A binder at this site must cover a surface of small side chains, exposed backbone and scattered hydrophobic groups, while accommodating the polar residues around it. The target is a type II toxin-antitoxin system RelE/ParE family toxin from Hyphomicrobiales, and the binder is an 86-residue minibinder. Both the structures and the effect of each change on binding are computed, not measured.

Target sequence: MKRRSIIYAPAAGDDLDWIYDTIAQAGTPAIASGFEQSIRAFCEGLEYGAERGTLHSELRQGLRTIGFARRVTVAFTVEDRRVVILRIFYGGRDWEADFG

Starting binder, the first parent sequence: HRNGPETPEDEEFLEIIAKLKVIAEKVAAAGDGSDAAYKELMDKIEEYERRWENGEEPDLVLVPAFLGAAEFFLARVEEEQRRRQQ

Predicted complex (target, then binder):
């Protein structure tokens, strides 16, 4: 099984910051920190078997999405030696508009 | 002042609050016994309850988000407890 590095695009980093801030305000900082760590652990699990989720070639060549925790959608691409996490969407919103 | 749920939104809110309280209890049971995490969770839950009891409409964007994140937090705490007990 091929191992790939996980790379977070700047927009994905911004998405994680926004998710942290939103949950810390709605609940507690401890809950927000734990949720962010769970998202990061999920993304890092793509080191092996990264060709998962749904292809959306109609939106962008090689774009994949995969759901996590019903409220999170991870948008990513799979390269030969890397998985690039492009965006992390929260709240079940219509994420396709961000790629249109 | 409210005397119980009057709308489907109220019912959804109260159901989520009940789930959050169960999570808070399980966090206390799985933690180091200090009850700090339990207290912080309960303080926030009671804040939402107080606002609802005082007539504020439940925030069915943020409150379900809190529940979802709390569920993942509990799972992490329970996994850490299992590792410590080996």
């Amino acid at each position: 099984m091929k191992r790939r590095s996980i790379i977070y695009a700047p927009a994905a980093g911004d998405d994680l910051d926004w998710i942290y801030d939103t949950i810390a305000q709605a609940g507690t900082p401890a809950i927000a920190s734990g949720f962010e760590q769970s998202i990061r652990a999920f993304c890092e699990g793509l080191e092996y078997g990264a060709e998962r989720g749904t292809l959306h070639s109609e939106l962008r060549q090689g774009l994949r999405t995969i759901g996590f925790a019903r409220r999170v959608t991870v948008a990513f691409t799979v390269e030969d030696r890397r998985v690039v996490i492009l965006r992390i969407f929260y709240g079940g919103r219509d994420w396709e508009a961000d790629f249109g | 002042h409210r005397n119980g749920p009057e709308t489907p939104e109220d019912e959804e809110f109260l159901e989520i609050i009940a789930k959050l309280k169960v999570i808070a209890e399980k966090v206390a049971a799985a933690g180091d016994g200090s009850d700090a995490a339990y207290k912080e969770l309960m303080d926030k839950i009671e804040e939402y309850e107080r606002r609802w009891e005082n007539g504020e409409e439940p925030d069915l964007v943020l409150v379900p988000a809190f529940l979802g994140a709390a569920e993942f937090f509990l799972a992490r705490v329970e996994e850490e407890q299992r590792r410590r007990q080996q």

If Y48F+F73V is made, as in the first trial, binding is predicted to be poorer. In the parent sequence, binder Tyr48 hydrogen-bonds to the backbone of target Ala26, and binder Phe73 rests against target Ile31. The variant gives up both a hydroxyl and a ring, but it cannot be placed reliably on the target, and neither loss can be singled out.

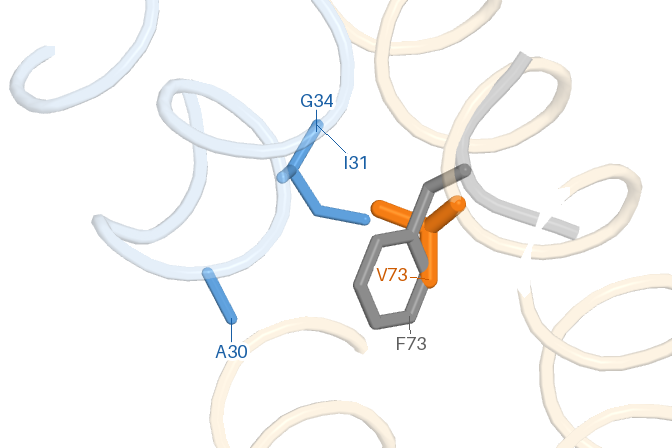
F73V laid onto the parent's pose, with the old side chain gray, the new one orange, and target Ala30, Ile31 and Gly34 blue. Dashes in these pictures mark polar contacts in a single prediction; the discussion ignores those that don't recur across predictions.

Carrying L41T, the binder is expected to attach about as firmly as before. Leu41, on its second helix, lies against target Ile31, whereas the shorter threonine only grazes target Thr28 and Ile31. Binder Arg76 also picks up a hydrogen bond to target Gln37. The leucine seems dispensable, but the parent sequence stays.

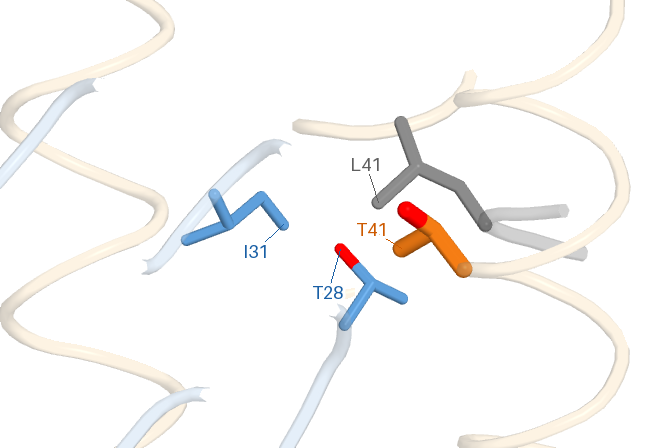
L41T beside target Thr28 and Ile31.

In the next trial, F73A is predicted to leave binding essentially unchanged. Removing this ring from the binder's third helix ends its contact with target Ile31, and alanine finds no lasting partner. The ring apparently contributes little here.

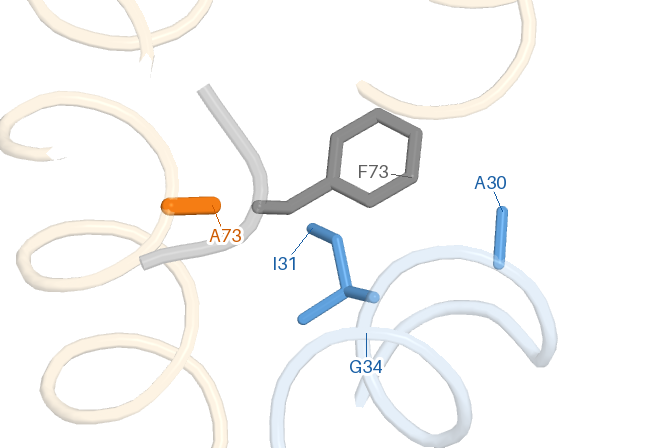
F73A with target Ala30, Ile31 and Gly34.

For F73Y, the computed effect on binding is neutral. Tyrosine keeps the contact with target Ile31 and extends to Ala30, while binder Phe72 loses touch with target Ser38. There seems to be room for the hydroxyl, but no reward for it.

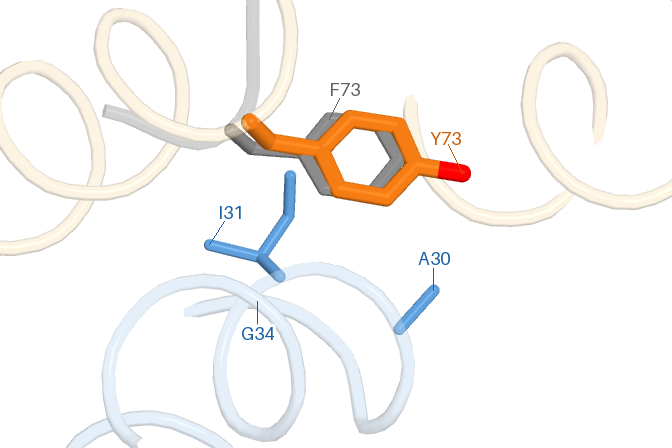
F73Y near target Ala30, Ile31 and Gly34.

Modelled binding by the L41T+A65D variant surpasses that of the parent sequence. Binder Ala65, on the third helix, touches target Tyr90 and hydrogen-bonds to it through the backbone. Aspartate also touches and hydrogen-bonds to Tyr90, and adds a salt bridge to target Arg71. Since L41T alone is neutral, the gain probably comes from position 65, where a longer, polar side chain may better suit these polar neighbours. Both changes are carried forward.

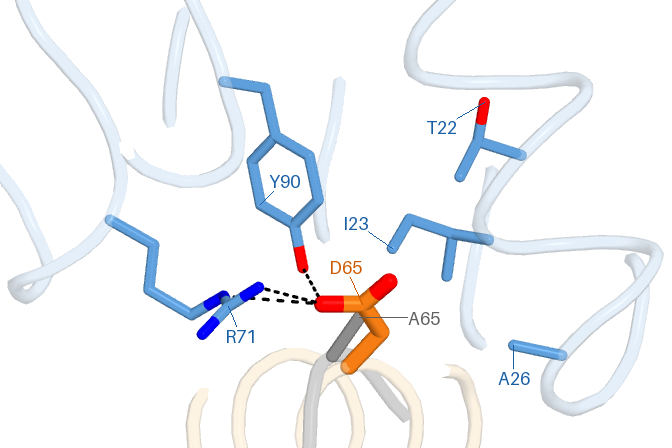
A65D among target Thr22, Ile23, Ala26, Arg71 and Tyr90.

With F72T, predicted affinity improves greatly. Phe72, on the binder's third helix, meets target Phe35, Ser38, Phe68 and Ala69, and threonine retains all but Ser38. Meanwhile, binder Val27 and Ala70 replace Phe73 against target Ile31. My reading is that the ring is too bulky here, and a smaller residue lets the helix settle more snugly. The change joins the parent sequence.

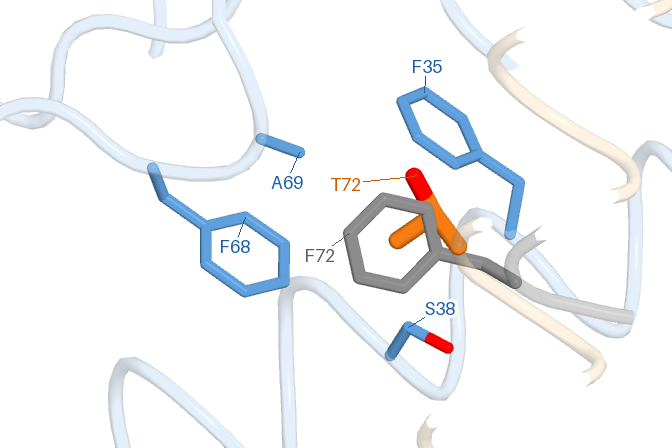
F72T with target Phe35, Ser38, Phe68 and Ala69.

If L62A is made, binding is expected to be much poorer. Either residue at this position, early in the binder's third helix, touches target Ala26. With alanine, however, binder Val27 and Ala70 cede target Ile31 to Phe73, and binder Thr72 loses target Phe68. Leucine's bulk may therefore help seat the whole helix.

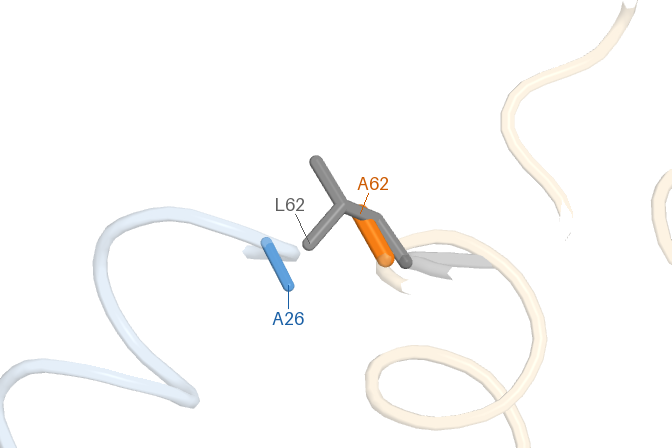
L62A beside target Ala26.

Carrying F66N, the binder is predicted to attach far less firmly. Its Phe66, on the third helix, covers target Ala26, Gly27 and Ile31, a patch whose small residues leave room for a broad ring. The variant has no dependable pose, but a short, polar amide is plausibly a poor substitute for that hydrophobic cover.

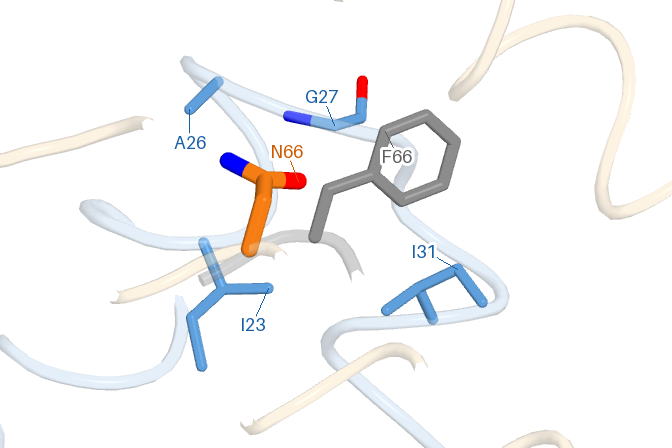
F66N with target Ile23, Ala26, Gly27 and Ile31.

In the following trial, V61E+F73W is predicted to leave binding about where it is. Binder position 61 lies in a loop and makes no sustained target contact as valine or glutamate. At binder position 73, phenylalanine touches target Gly34, and tryptophan spreads over Ala30 and Ile31 as well. The wider footprint brings no evident benefit, and neither change is kept.

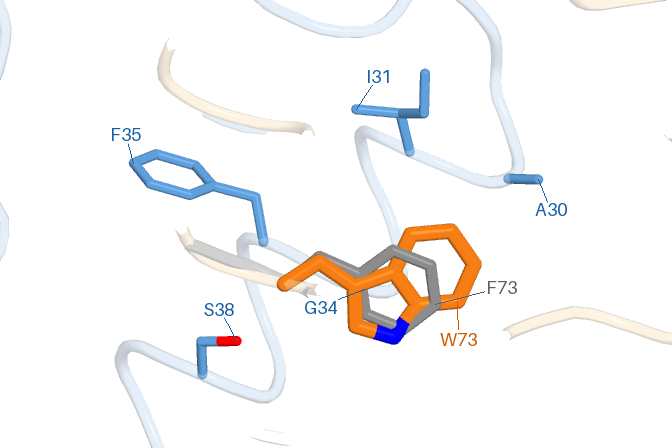
F73W near target Ala30, Ile31, Gly34, Phe35 and Ser38.

For G33L, the computed effect on binding is favorable. Gly33, in a binder loop, has no regular target partner, and leucine only brushes target Ala30. Elsewhere, binder Thr41 gains a hydrogen bond to target Thr28 and contact with Ile31, binder Lys44 meets Thr28, and binder Val27 leaves Ile31. The benefit may be indirect, through a small shift of the second helix. Leu33 is carried forward.

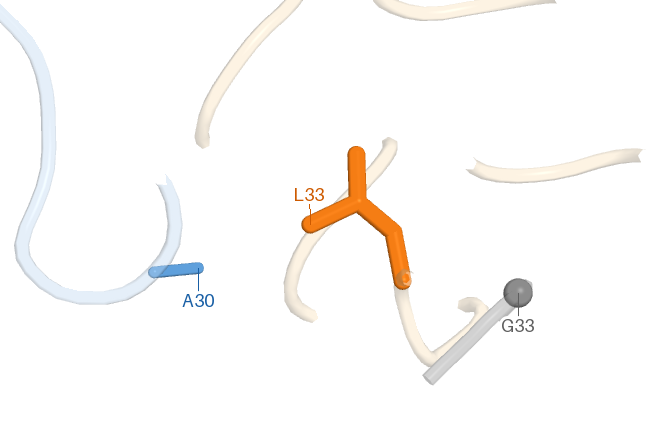
G33L beside target Ala30.

Modelled binding by the F66I variant falls far behind that of the parent sequence. The binder loses the ring lying over target Ala26, Gly27 and Ile31, and no trustworthy placement emerges. Taken with the asparagine result, this suggests that hydrophobicity alone is insufficient, and that the patch calls for phenylalanine's size and flatness.

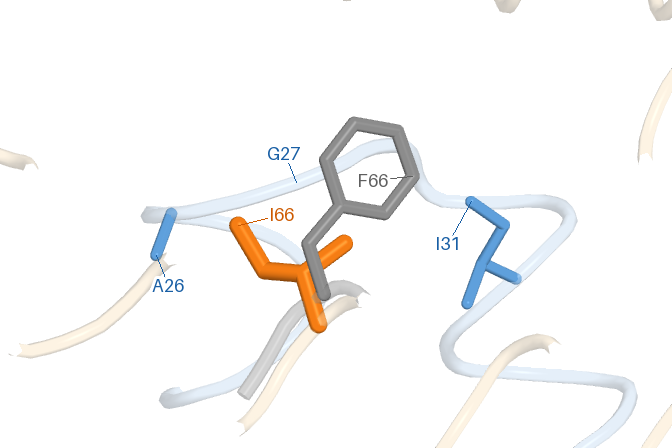
F66I with target Ala26, Gly27 and Ile31.

With D65Q, predicted affinity is roughly maintained. Glutamine gives up the salt bridge to target Arg71 and the hydrogen bond to Tyr90, making only light contact with them and with target Thr22, Ile23 and Ala26. The contacts do not explain why this costs so little, but the charge appears not to be essential. The parent sequence keeps Asp65.

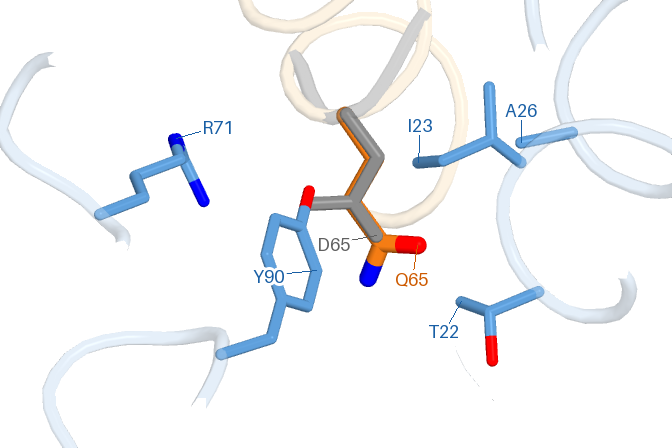
D65Q among target Thr22, Ile23, Ala26, Arg71 and Tyr90.

If A37E is made, binding is expected to be comparable. On the binder's second helix, glutamate turns a glancing contact with target Ala30 into a fuller one, while binder Thr41 loses its hydrogen bond to target Thr28. The two effects may cancel, and the change is set aside.

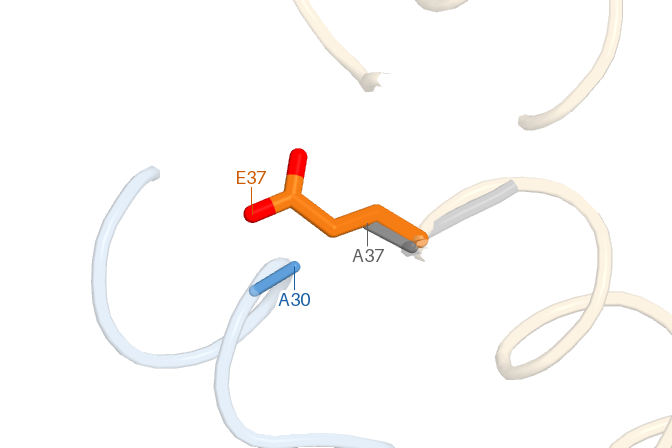
A37E beside target Ala30.

Carrying T41N+A69Y, the binder is predicted to hold the target much less firmly. In the parent sequence, binder Thr41 engages target Thr28 and Ile31, and binder Ala69, on the third helix, tucks against target Ile23 and Phe35. A tyrosine could well crowd that space, but the variant's pose is uncertain and neither change is tested alone.

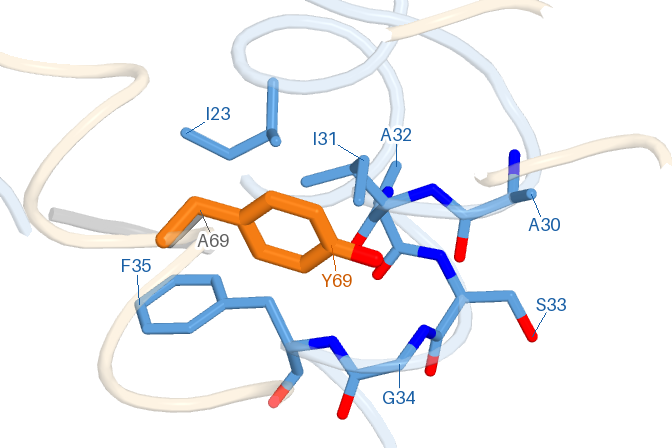
A69Y laid onto the parent's pose, with target Ile23 and the stretch from Ala30 to Phe35.

In another trial, F73T is predicted to weaken binding. Binder Phe73 now lies against target Ile31 and Gly34. Threonine keeps Gly34 and hydrogen-bonds to the backbone of target Phe35, but both it and binder Thr41 lose Ile31. Because alanine is tolerated in the starting binder, lost bulk may not be the whole explanation; threonine's beta-branching may sit badly in this helix.

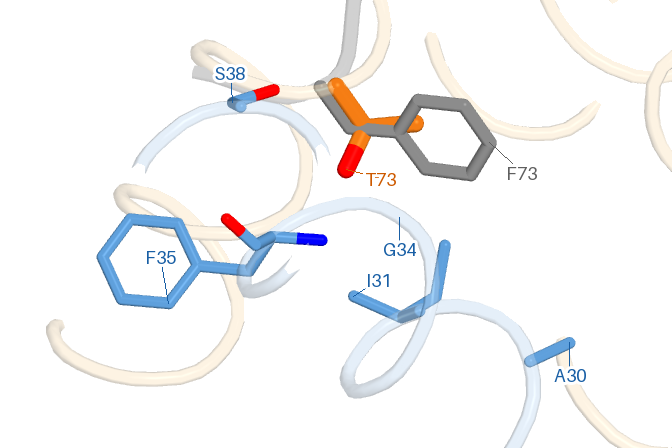
F73T with target Ala30, Ile31, Gly34, Phe35 and Ser38.

For Y48R, the computed effect on binding is unfavorable. From the binder's second helix, both tyrosine and arginine hydrogen-bond to the backbone of target Ala26, so the contacts do not account for the difference. Perhaps a flexible, charged side chain pays more to make that bond than a rigid, neutral one.

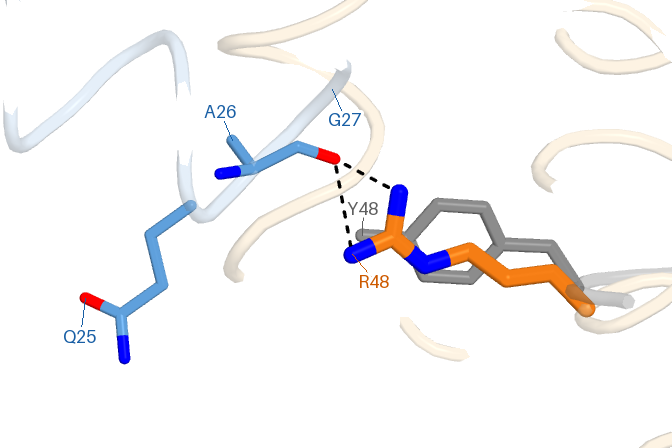
Y48R near target Gln25, Ala26 and Gly27.

The best design overall carries G33L+L41T+A65D+F72T. Its interface is modelled with confidence, and its predicted binding is far better than that of the starting binder.

Final sequence: HRNGPETPEDEEFLEIIAKLKVIAEKVAAAGDLSDAAYKETMDKIEEYERRWENGEEPDLVLVPDFLGAAETFLARVEEEQRRRQQ

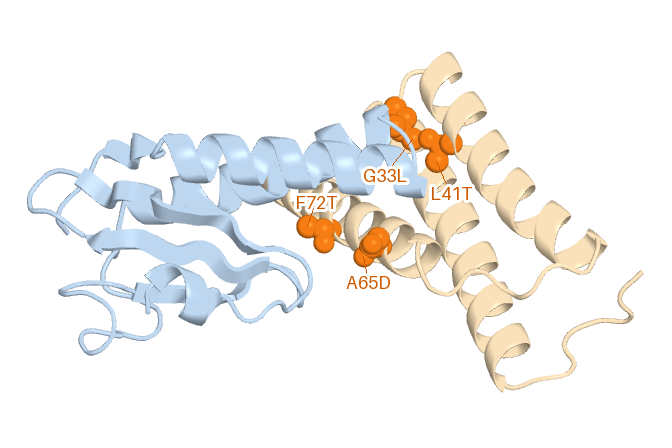
The whole final complex, with the target pale blue, the binder pale orange, and side chains that differ from the start as orange spheres.

The predictions favor a binder whose third helix fits closely against the target's helical face. That means leucine's bulk at binder position 62, over target Ala26, and a flat aromatic ring at 66, over target Ala26, Gly27 and Ile31. Binder position 72 prefers compact threonine to phenylalanine against target Phe35 and Phe68, while 65 suits a polar residue, aspartate or glutamine, near target Arg71 and Tyr90.

Around that core, the favored design has leucine at binder loop position 33 and tyrosine at 48. Binder Lys44, Tyr48 and Arg76 hydrogen-bond to exposed target backbone, although Lys44 and Arg76 are never varied. Binder positions 37, 41, 61 and 73 allow some latitude, and extra contact at 37 or 73 brings no clear gain. The predictions argue against shrinking Leu62, replacing the ring of Phe66, and placing threonine at 73 or arginine at 48; less certainly, they argue for keeping binder position 69 small.